A patch of exposed hydrocarbon with acidic residues around it poses a double problem for a binder: it must cover the greasy surface without leaving the charges stranded. This site, on a DUF1801 domain-containing protein from Leeia, is of that kind. Its helices display leucines, alanines and carboxylates beside a proline-rich N-terminal loop.

The target sequence is: MITPPSAAVLDWLARWPEPCATLLLQLRVQLLDAQPLQERLNLGWQGLAFHHATAGYVCGLFPQRDGAVHLLFEHGVELHDPQQRLLGDGKRCRHLRFETTDDVAGDELLGWLAEAVAIGQARKRR

The binder is a nanobody (VHH), which starts as: QVQLVESGGGLVQPGGSLRLSCAASGISFDIFYMGWYRQAPGKQRELVARSFGSVNIKYADSVKGRFTISRDNDKSTVYLQMNSLKPEDTAVYYCNIGYIDFDLKKVGDSWGQGTQVTVSS

The predicted pose of the binder on its target:
């Protein structure tokens, strides 16, 4: 069940450009609907982190000063991405960038989220 | 879908006060953004006041100190308290909200149909 965002999350979003809140809240709805995640606001990172009970930290939503929102996957390099649509060049994380609500992807996003949860679960069992 | 009903407009003398209300109806939603806009004849719609969360409130310069935006979550109602009204405040006032629909699992926005405010001596 999708819970309302806390007052702290909304007050935090108010500090970012206006497009960020609509984008982030839409992504939040999709993530919480698709997987049993627990959100944690991290003011140090300036992000909304999503944890899974058996996978740990899975992904996070990060508003940007230009009005975009990034969805970062903790173990993004392990995701199946043959067309190289995930962004970033680090050794662990990858992200998607959303500039409008029309950019909020459907099945492909949810597929990557399910894969990210499974990767986190497998890593915890190691 | 969220439906908005605005009320509280009318005719008032300069220096008077009005309180606009915008009642939202629908099933299982949360308001994260609320705003009031106005449009005078022959002019473009302009921002009057906007609230995002509990602390980010923006007012048009022409209304600062005179107008206050607020909301009552229990009644799903957004307000605009307008004090020290001037003839230049004459316009149709529209409310706009951004909301999360928990049943449809969507973020959306909605506009009211407008309420007339007329300030004349």
């Amino acid at each position: 069940m999708i819970t309302p965002p806390s007052a702290a999350v909304l007050d935090w979003l108010a500090r970012w450009p206006e497009p960020c809140a609509t984008l982030l809240l839409q992504l939040r709805v999709q993530l919480l609907d698709a997987q049993p995640l627990q959100e944690r606001l991290n003011l140090g990172w300036q992000g909304l982190a999503f944890h899974h009970a058996t996978a740990g930290y899975v992904c996070g939503l990060f508003p940007q000063r230009d009005g975009a929102v990034h969805l970062l996957f903790e173990h993004g390099v392990e995701l199946h991405d043959p067309q190289q649509r995930l962004l970033g060049d680090g050794k662990r994380c990858r992200h998607l960038r959303f500039e409008t609500t029309d950019d909020v992807a459907g099945d492909e996003l949810l597929g990557w989220l399910a894969e990210a949860v499974a990767i986190g679960q497998a890593r915890k069992r190691r | 879908q969220v439906q908005l009903v605005e009320s509280g407009g009318g005719l008032v003398q300069p220096g008077g006060s009005l309180r606009l209300s915008c009642a939202a109806s629908g099933i299982s939603f949360d308001i994260f953004y609320m705003g009031w806009y106005r449009q005078a004849p022959g002019k473009q719609r302009e921002l009057v006041a906007r609230s995002f969360g509990s602390v980010n409130i923006k007012y048009a310069d022409s209304v600062k100190g005179r107008f206050t935006i607020s909301r009552d979550n229990d009644k799903s109602t957004v307000y605009l308290q307008m004090n020290s009204l001037k003839p230049e405040d004459t316009a149709v006032y529209y409310c706009n909200i951004g909301y999360i629909d928990f049943d449809l699992k969507k973020v959306g926005d909605s506009w009211g149909q407008g309420t007339q405010v007329t300030v004349s001596s």

Nothing here has been assayed, so all structures and effects on binding are a model's predictions. Numbering runs sequentially along each chain and follows no antibody scheme.

At the start, the binder's F32 in CDR1 lies against target L10 and L25. In CDR2, F52 covers target L13, A14 and A21, while R50 pairs with target E18 and S54 hydrogen-bonds to target D11. CDR3 contributes I100, F102 and V107, along with a salt bridge from K105 to target D33. Each variant makes one or more swaps in the parent, meaning the best design so far.

The first variant is G53D, in CDR2, where the glycine only grazes target L10 and D11. Predicted affinity decreases sharply, and the model finds no reliable pose. A carboxylate beside target D11 may be repelled, or there may simply be no room for a side chain.

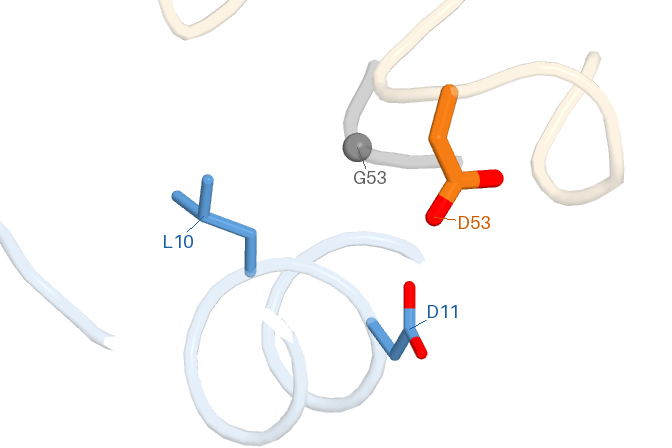
G53D near target L10 and D11, with the old residue in gray, the new one in orange and target residues in blue. Here and below, any dashes link polar atoms that lie close in one sampled model; the text follows the consensus of the predictions, so the two can differ.

R50N and S54K change two polar CDR2 contacts, the salt bridge to target E18 and the hydrogen bonds to target D11. The calculation disfavors the pair. No trustworthy pose emerges. Asparagine cannot replace the arginine's charge and lysine may fit the serine's spot poorly, but the effects cannot be separated.

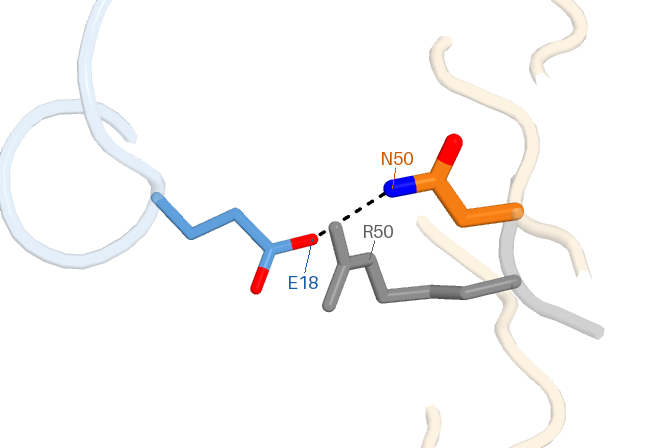
R50N shown with target E18.

Next, D30M alters a CDR1 residue that brushes target P4 and P5, while V107Y alters a CDR3 valine nestled against target T22, L25 and Q26, its backbone hydrogen-bonded to Q26. The result is a large decrease in predicted affinity, with the binder's placement uncertain. Tyrosine may be too bulky against the helix, though methionine could share the blame.

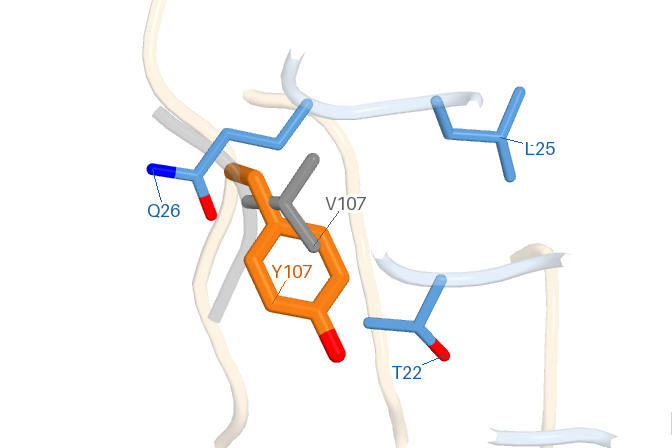
V107Y beside target T22, L25 and Q26.

V55T replaces a methyl with a hydroxyl on a CDR2 residue that just reaches target D11. Predicted affinity is essentially unchanged, and the parent stays. The threonine hydrogen-bonds to D11, while binder I100 loses its packing against target L25. An exposed hydrogen bond often earns little, because water already satisfies both partners.

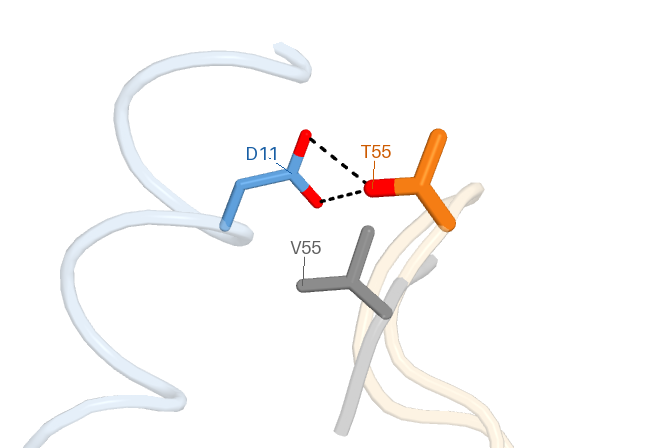
V55T next to target D11.

G53F puts a ring on the glycine near target L10 and D11, and F102V shrinks the CDR3 residue resting on target I2 and P4. This variant is strongly disfavored by the calculation and has no dependable pose. Crowding at position 53 and reduced coverage of the target's loop are both plausible causes.

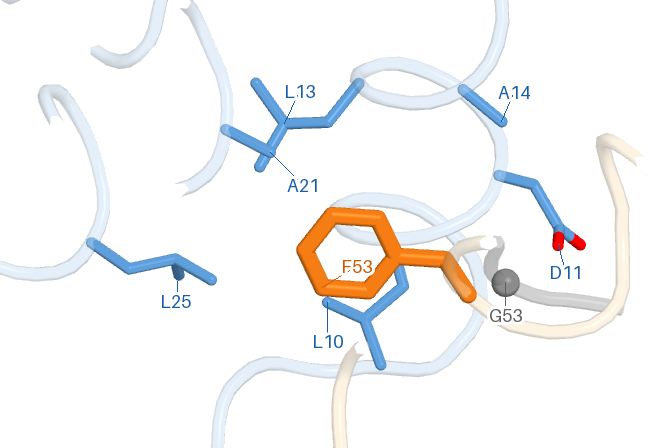
G53F laid onto the parent's pose, among target L10, D11, L13, A14, A21 and L25.

Within CDR3, F102L changes the contact with target I2 and P4, and V107F changes the one with target T22, L25 and Q26. Predicted affinity decreases steeply, and the model cannot settle on a complex. Both variants with a ring at 107 fare badly, which suggests limited space, although each carries a second swap.

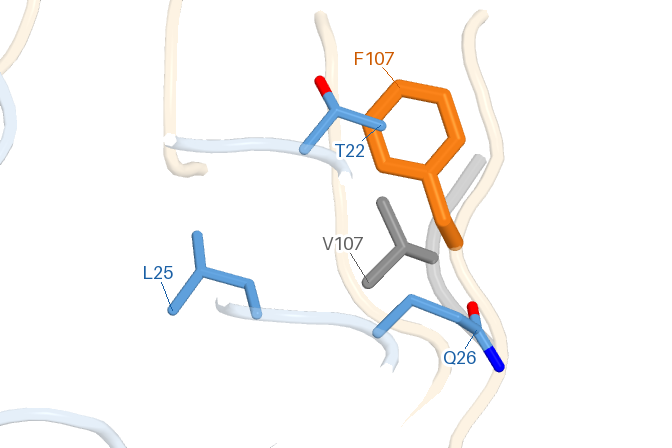
V107F laid onto the parent's pose, with target T22, L25 and Q26.

Y33R replaces a CDR1 tyrosine that has no consistent target contact, and it comes with V55T, at the valine near target D11. Predicted affinity increases, and both swaps enter the parent. R33 lightly touches target E18 and T22, and T55 hydrogen-bonds to D11. Binder K105 gains a backbone hydrogen bond to target Q26, while I100 again loses its packing on target L25. Since V55T alone was neutral, the arginine probably makes the difference, perhaps through attraction to E18.

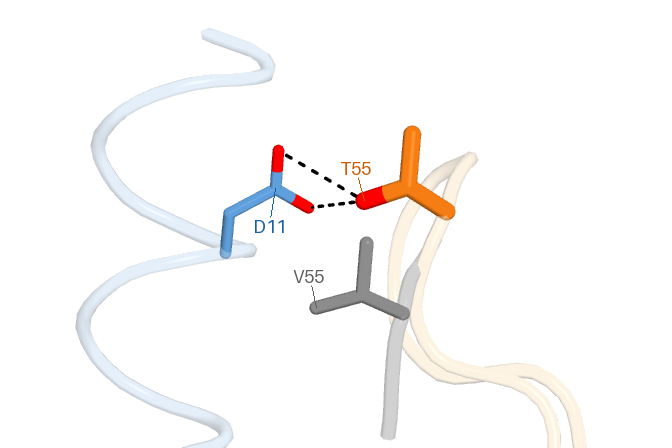
V55T, here made together with Y33R, beside target D11.

F52L and F102S remove two rings, one from CDR2 that now spans target L10, L13, A14 and A21, and one from CDR3 over target I2 and P4. The calculation disfavors them. L52 keeps the helical contacts except L10, and S102 merely skims I2. Less buried hydrophobic surface, at either position or both, is the likely cost.

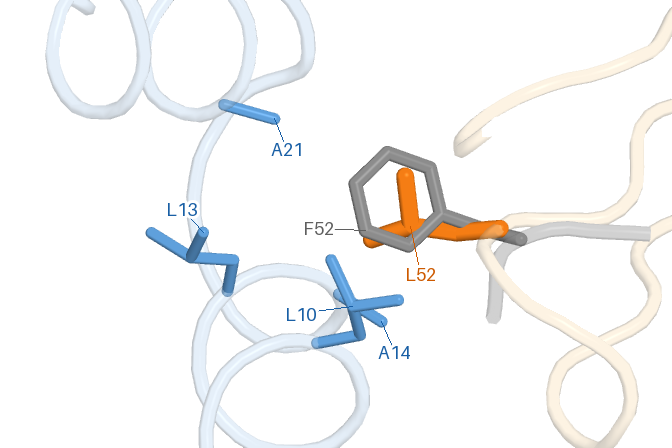
F52L among target L10, L13, A14 and A21.

R33L takes away the arginine near target E18 and T22, while G53D revisits the glycine near target L10. Predicted affinity decreases greatly, leaving no credible pose. G53D did similar damage alone, so this says little about leucine at 33.

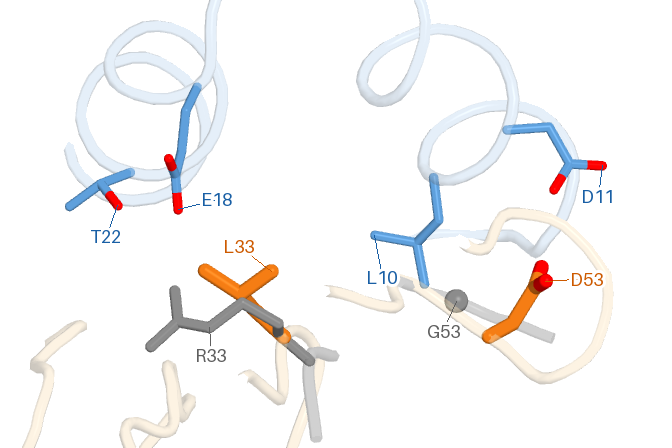
G53D and R33L with target L10, D11, E18 and T22.

N56Y enlarges a CDR2 residue lying against target A14, and G108L adds a side chain at a CDR3 position with no stable target contact. The calculation favors this variant, which becomes the parent. Y56 stays on A14, and L108 still makes no lasting contact. Elsewhere, binder R33 settles against target E18, and S54 and T55 engage target D11 more fully, though K105 loses its bond to target Q26. Tyrosine may cover A14 better, or leucine may shape CDR3, but neither can be credited alone.

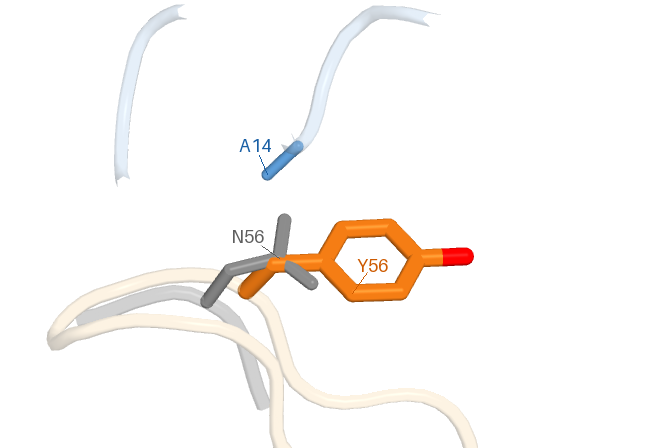
N56Y against target A14.

F52R brings a charge to the ring's seat on target L10, L13, A14 and A21, and F102L trims the residue now covering target I2, T3 and P4. Predicted affinity decreases. R52 hydrogen-bonds to the backbone of target L13 and W16 and leans on A14 and E18, while L102 retains only I2. Binder Y56 picks up target R15, but T55 lets go of D11. The new polar contacts apparently do not repay what is lost.

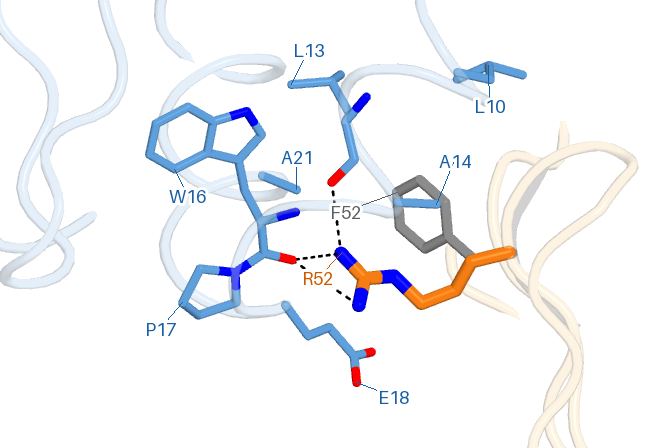
F52R with target L10, L13, A14, W16, P17, E18 and A21.

F52I changes only that CDR2 ring over target L10, L13, A14 and A21. The calculation strongly disfavors it. Isoleucine holds on to A14 alone, and binder R33 loses its packing against target E18, although V107 gains packing on target T22. Hydrophobicity seems insufficient here: a short, beta-branched side chain probably lacks the ring's reach and flat shape.

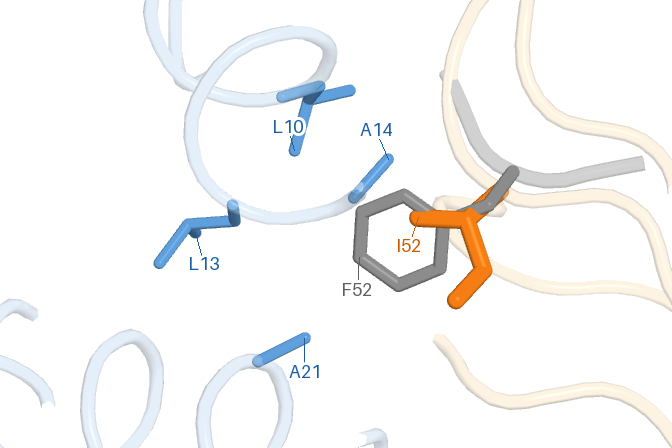
F52I facing target L10, L13, A14 and A21.

S54H replaces the CDR2 serine that hydrogen-bonds to target D11 through both backbone and side chain. Predicted affinity holds about level, so the serine stays. Histidine keeps the backbone bond and trades the other for contact with target A7, apparently an even exchange.

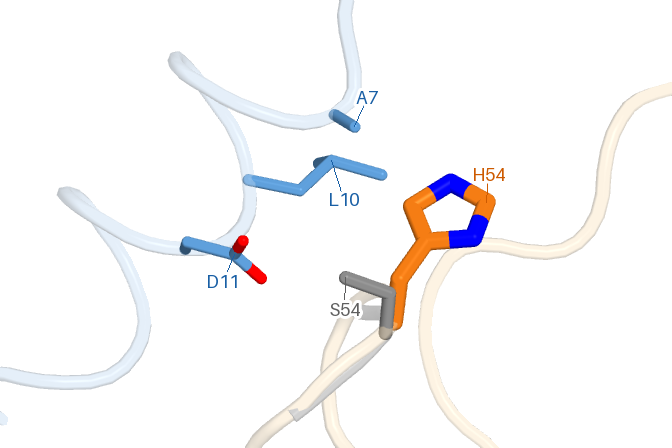
S54H near target A7, L10 and D11.

I100E puts an acid in place of the CDR3 isoleucine resting on target P5. A steep decrease in predicted affinity follows, with no convincing pose. The likely reason is the cost of stripping water from a carboxylate in largely nonpolar surroundings.

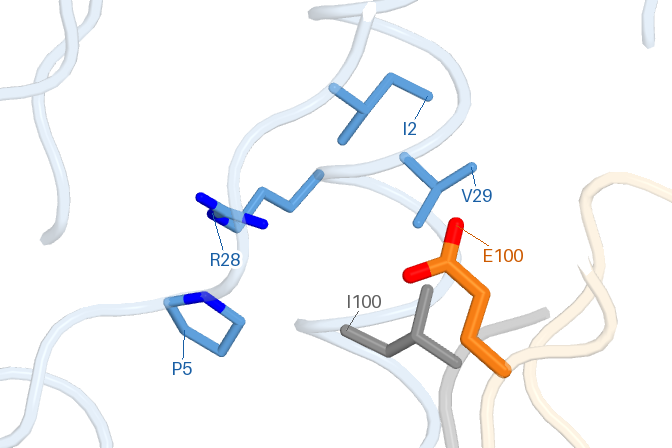
I100E with target I2, P5, R28 and V29.

In CDR1, D30F replaces an aspartate that now sits against target P4. Predicted affinity increases, and the swap is carried forward. The phenylalanine spans target P4, P5 and L10, linking the loop to the helix. These side chains offer an aspartate no polar partner, whereas an aromatic face stacks well on proline, which probably explains the gain.

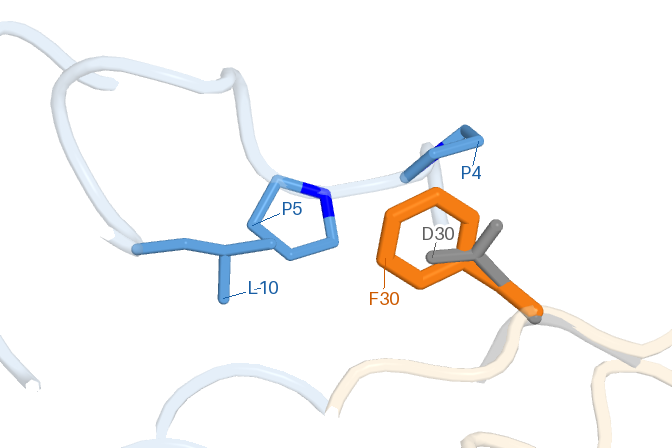
D30F beside target P4, P5 and L10.

R50H alters the CDR2 salt bridge to target E18, and I100M alters the CDR3 contact with target P5. This pair is disfavored by the calculation. M100 reaches target L25 and V29 as well as P5, but H50 hardly meets E18. The lost salt bridge may outweigh the extra packing, though more contacts do not prove that methionine helps.

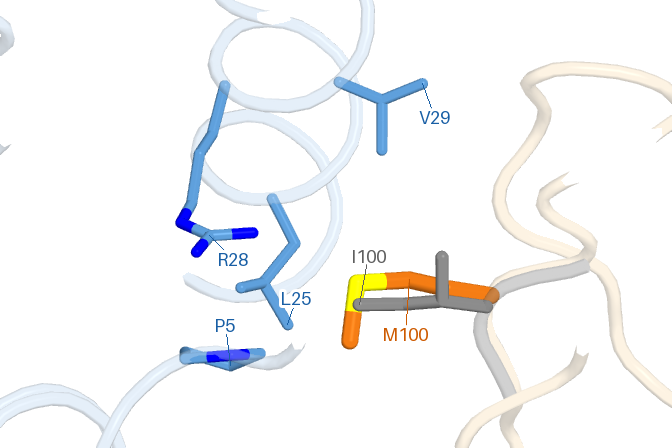
I100M among target P5, L25, R28 and V29.

F32L shrinks the CDR1 ring lying on target L10 and L25, while I100R puts a charge at the isoleucine next to target P5. Predicted affinity decreases sharply, and no pose is reliable enough to interpret. As with I100E, a charge may be unwelcome at 100, but losing the ring could matter too.

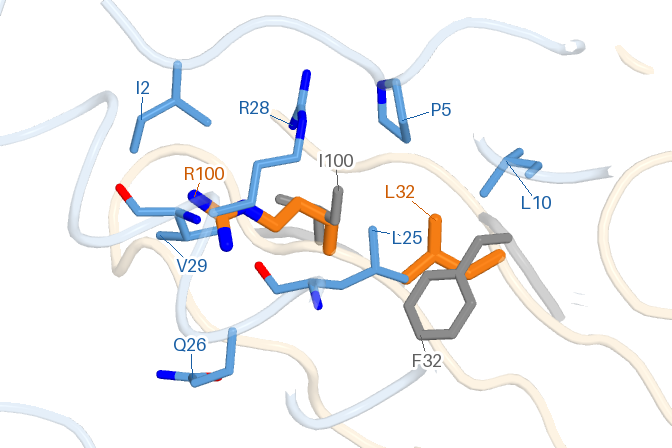
I100R and F32L laid onto the parent's pose, with target I2, P5, L10, L25, Q26, R28 and V29.

S54H returns at the serine bonded to target D11, now with K106S, at a CDR3 lysine that brushes target Q26 and V29. Predicted affinity barely moves, and the parent is kept. H54 touches target A7 without bonding to D11, S106 grazes V29, and binder F32 loses its packing on target L10. The contacts do not explain why these losses cost so little.

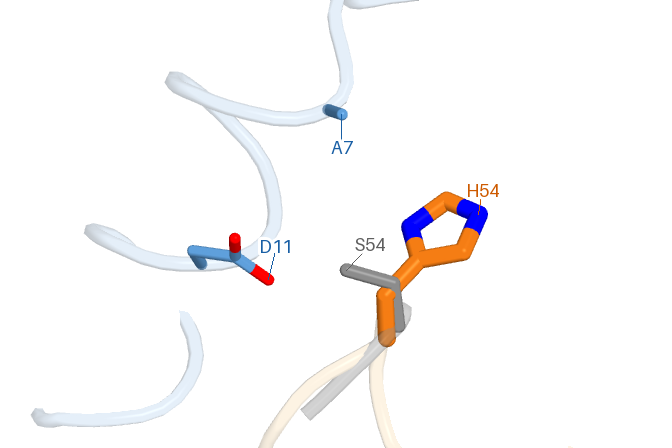
S54H with target A7 and D11.

The best design overall carries D30F, Y33R, V55T, N56Y and G108L, and its predicted affinity is far above that of the start, with a confidently modelled interface.

Its sequence is: QVQLVESGGGLVQPGGSLRLSCAASGISFFIFRMGWYRQAPGKQRELVARSFGSTYIKYADSVKGRFTISRDNDKSTVYLQMNSLKPEDTAVYYCNIGYIDFDLKKVLDSWGQGTQVTVSS

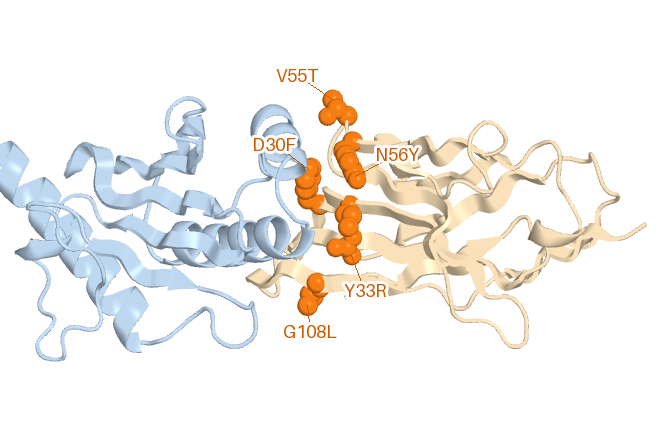
The whole final complex, with the target in pale blue, the binder in pale orange and the side chains that differ from the start as orange spheres.

The predictions favor a binder that covers this target's nonpolar surface with aromatic rings: F30 on target P4, P5 and L10, F32 on L10 and L25, F52 on L10, L13, A14 and A21, and F102 on I2, T3 and P4. Single swaps support F30 and F52 most directly. Binder Y56 adds cover over target A14, while the aliphatic I100 and V107 fit against target P5 and L25, respectively.

Around that core, the favored design gives the acids partners. Binder R33 and R50 form salt bridges with target E18, the small hydroxyl-bearing S54 and T55 hydrogen-bond to target D11, and K105 pairs with target D33. Position 54 also tolerates histidine.

The calculation argues against replacing the binder's G53 or F52, or placing a charge at 100. With less certainty, because the swaps came in pairs, it also disfavors a ring at 107, a smaller residue at 32 or 102, and giving up the arginine at 50.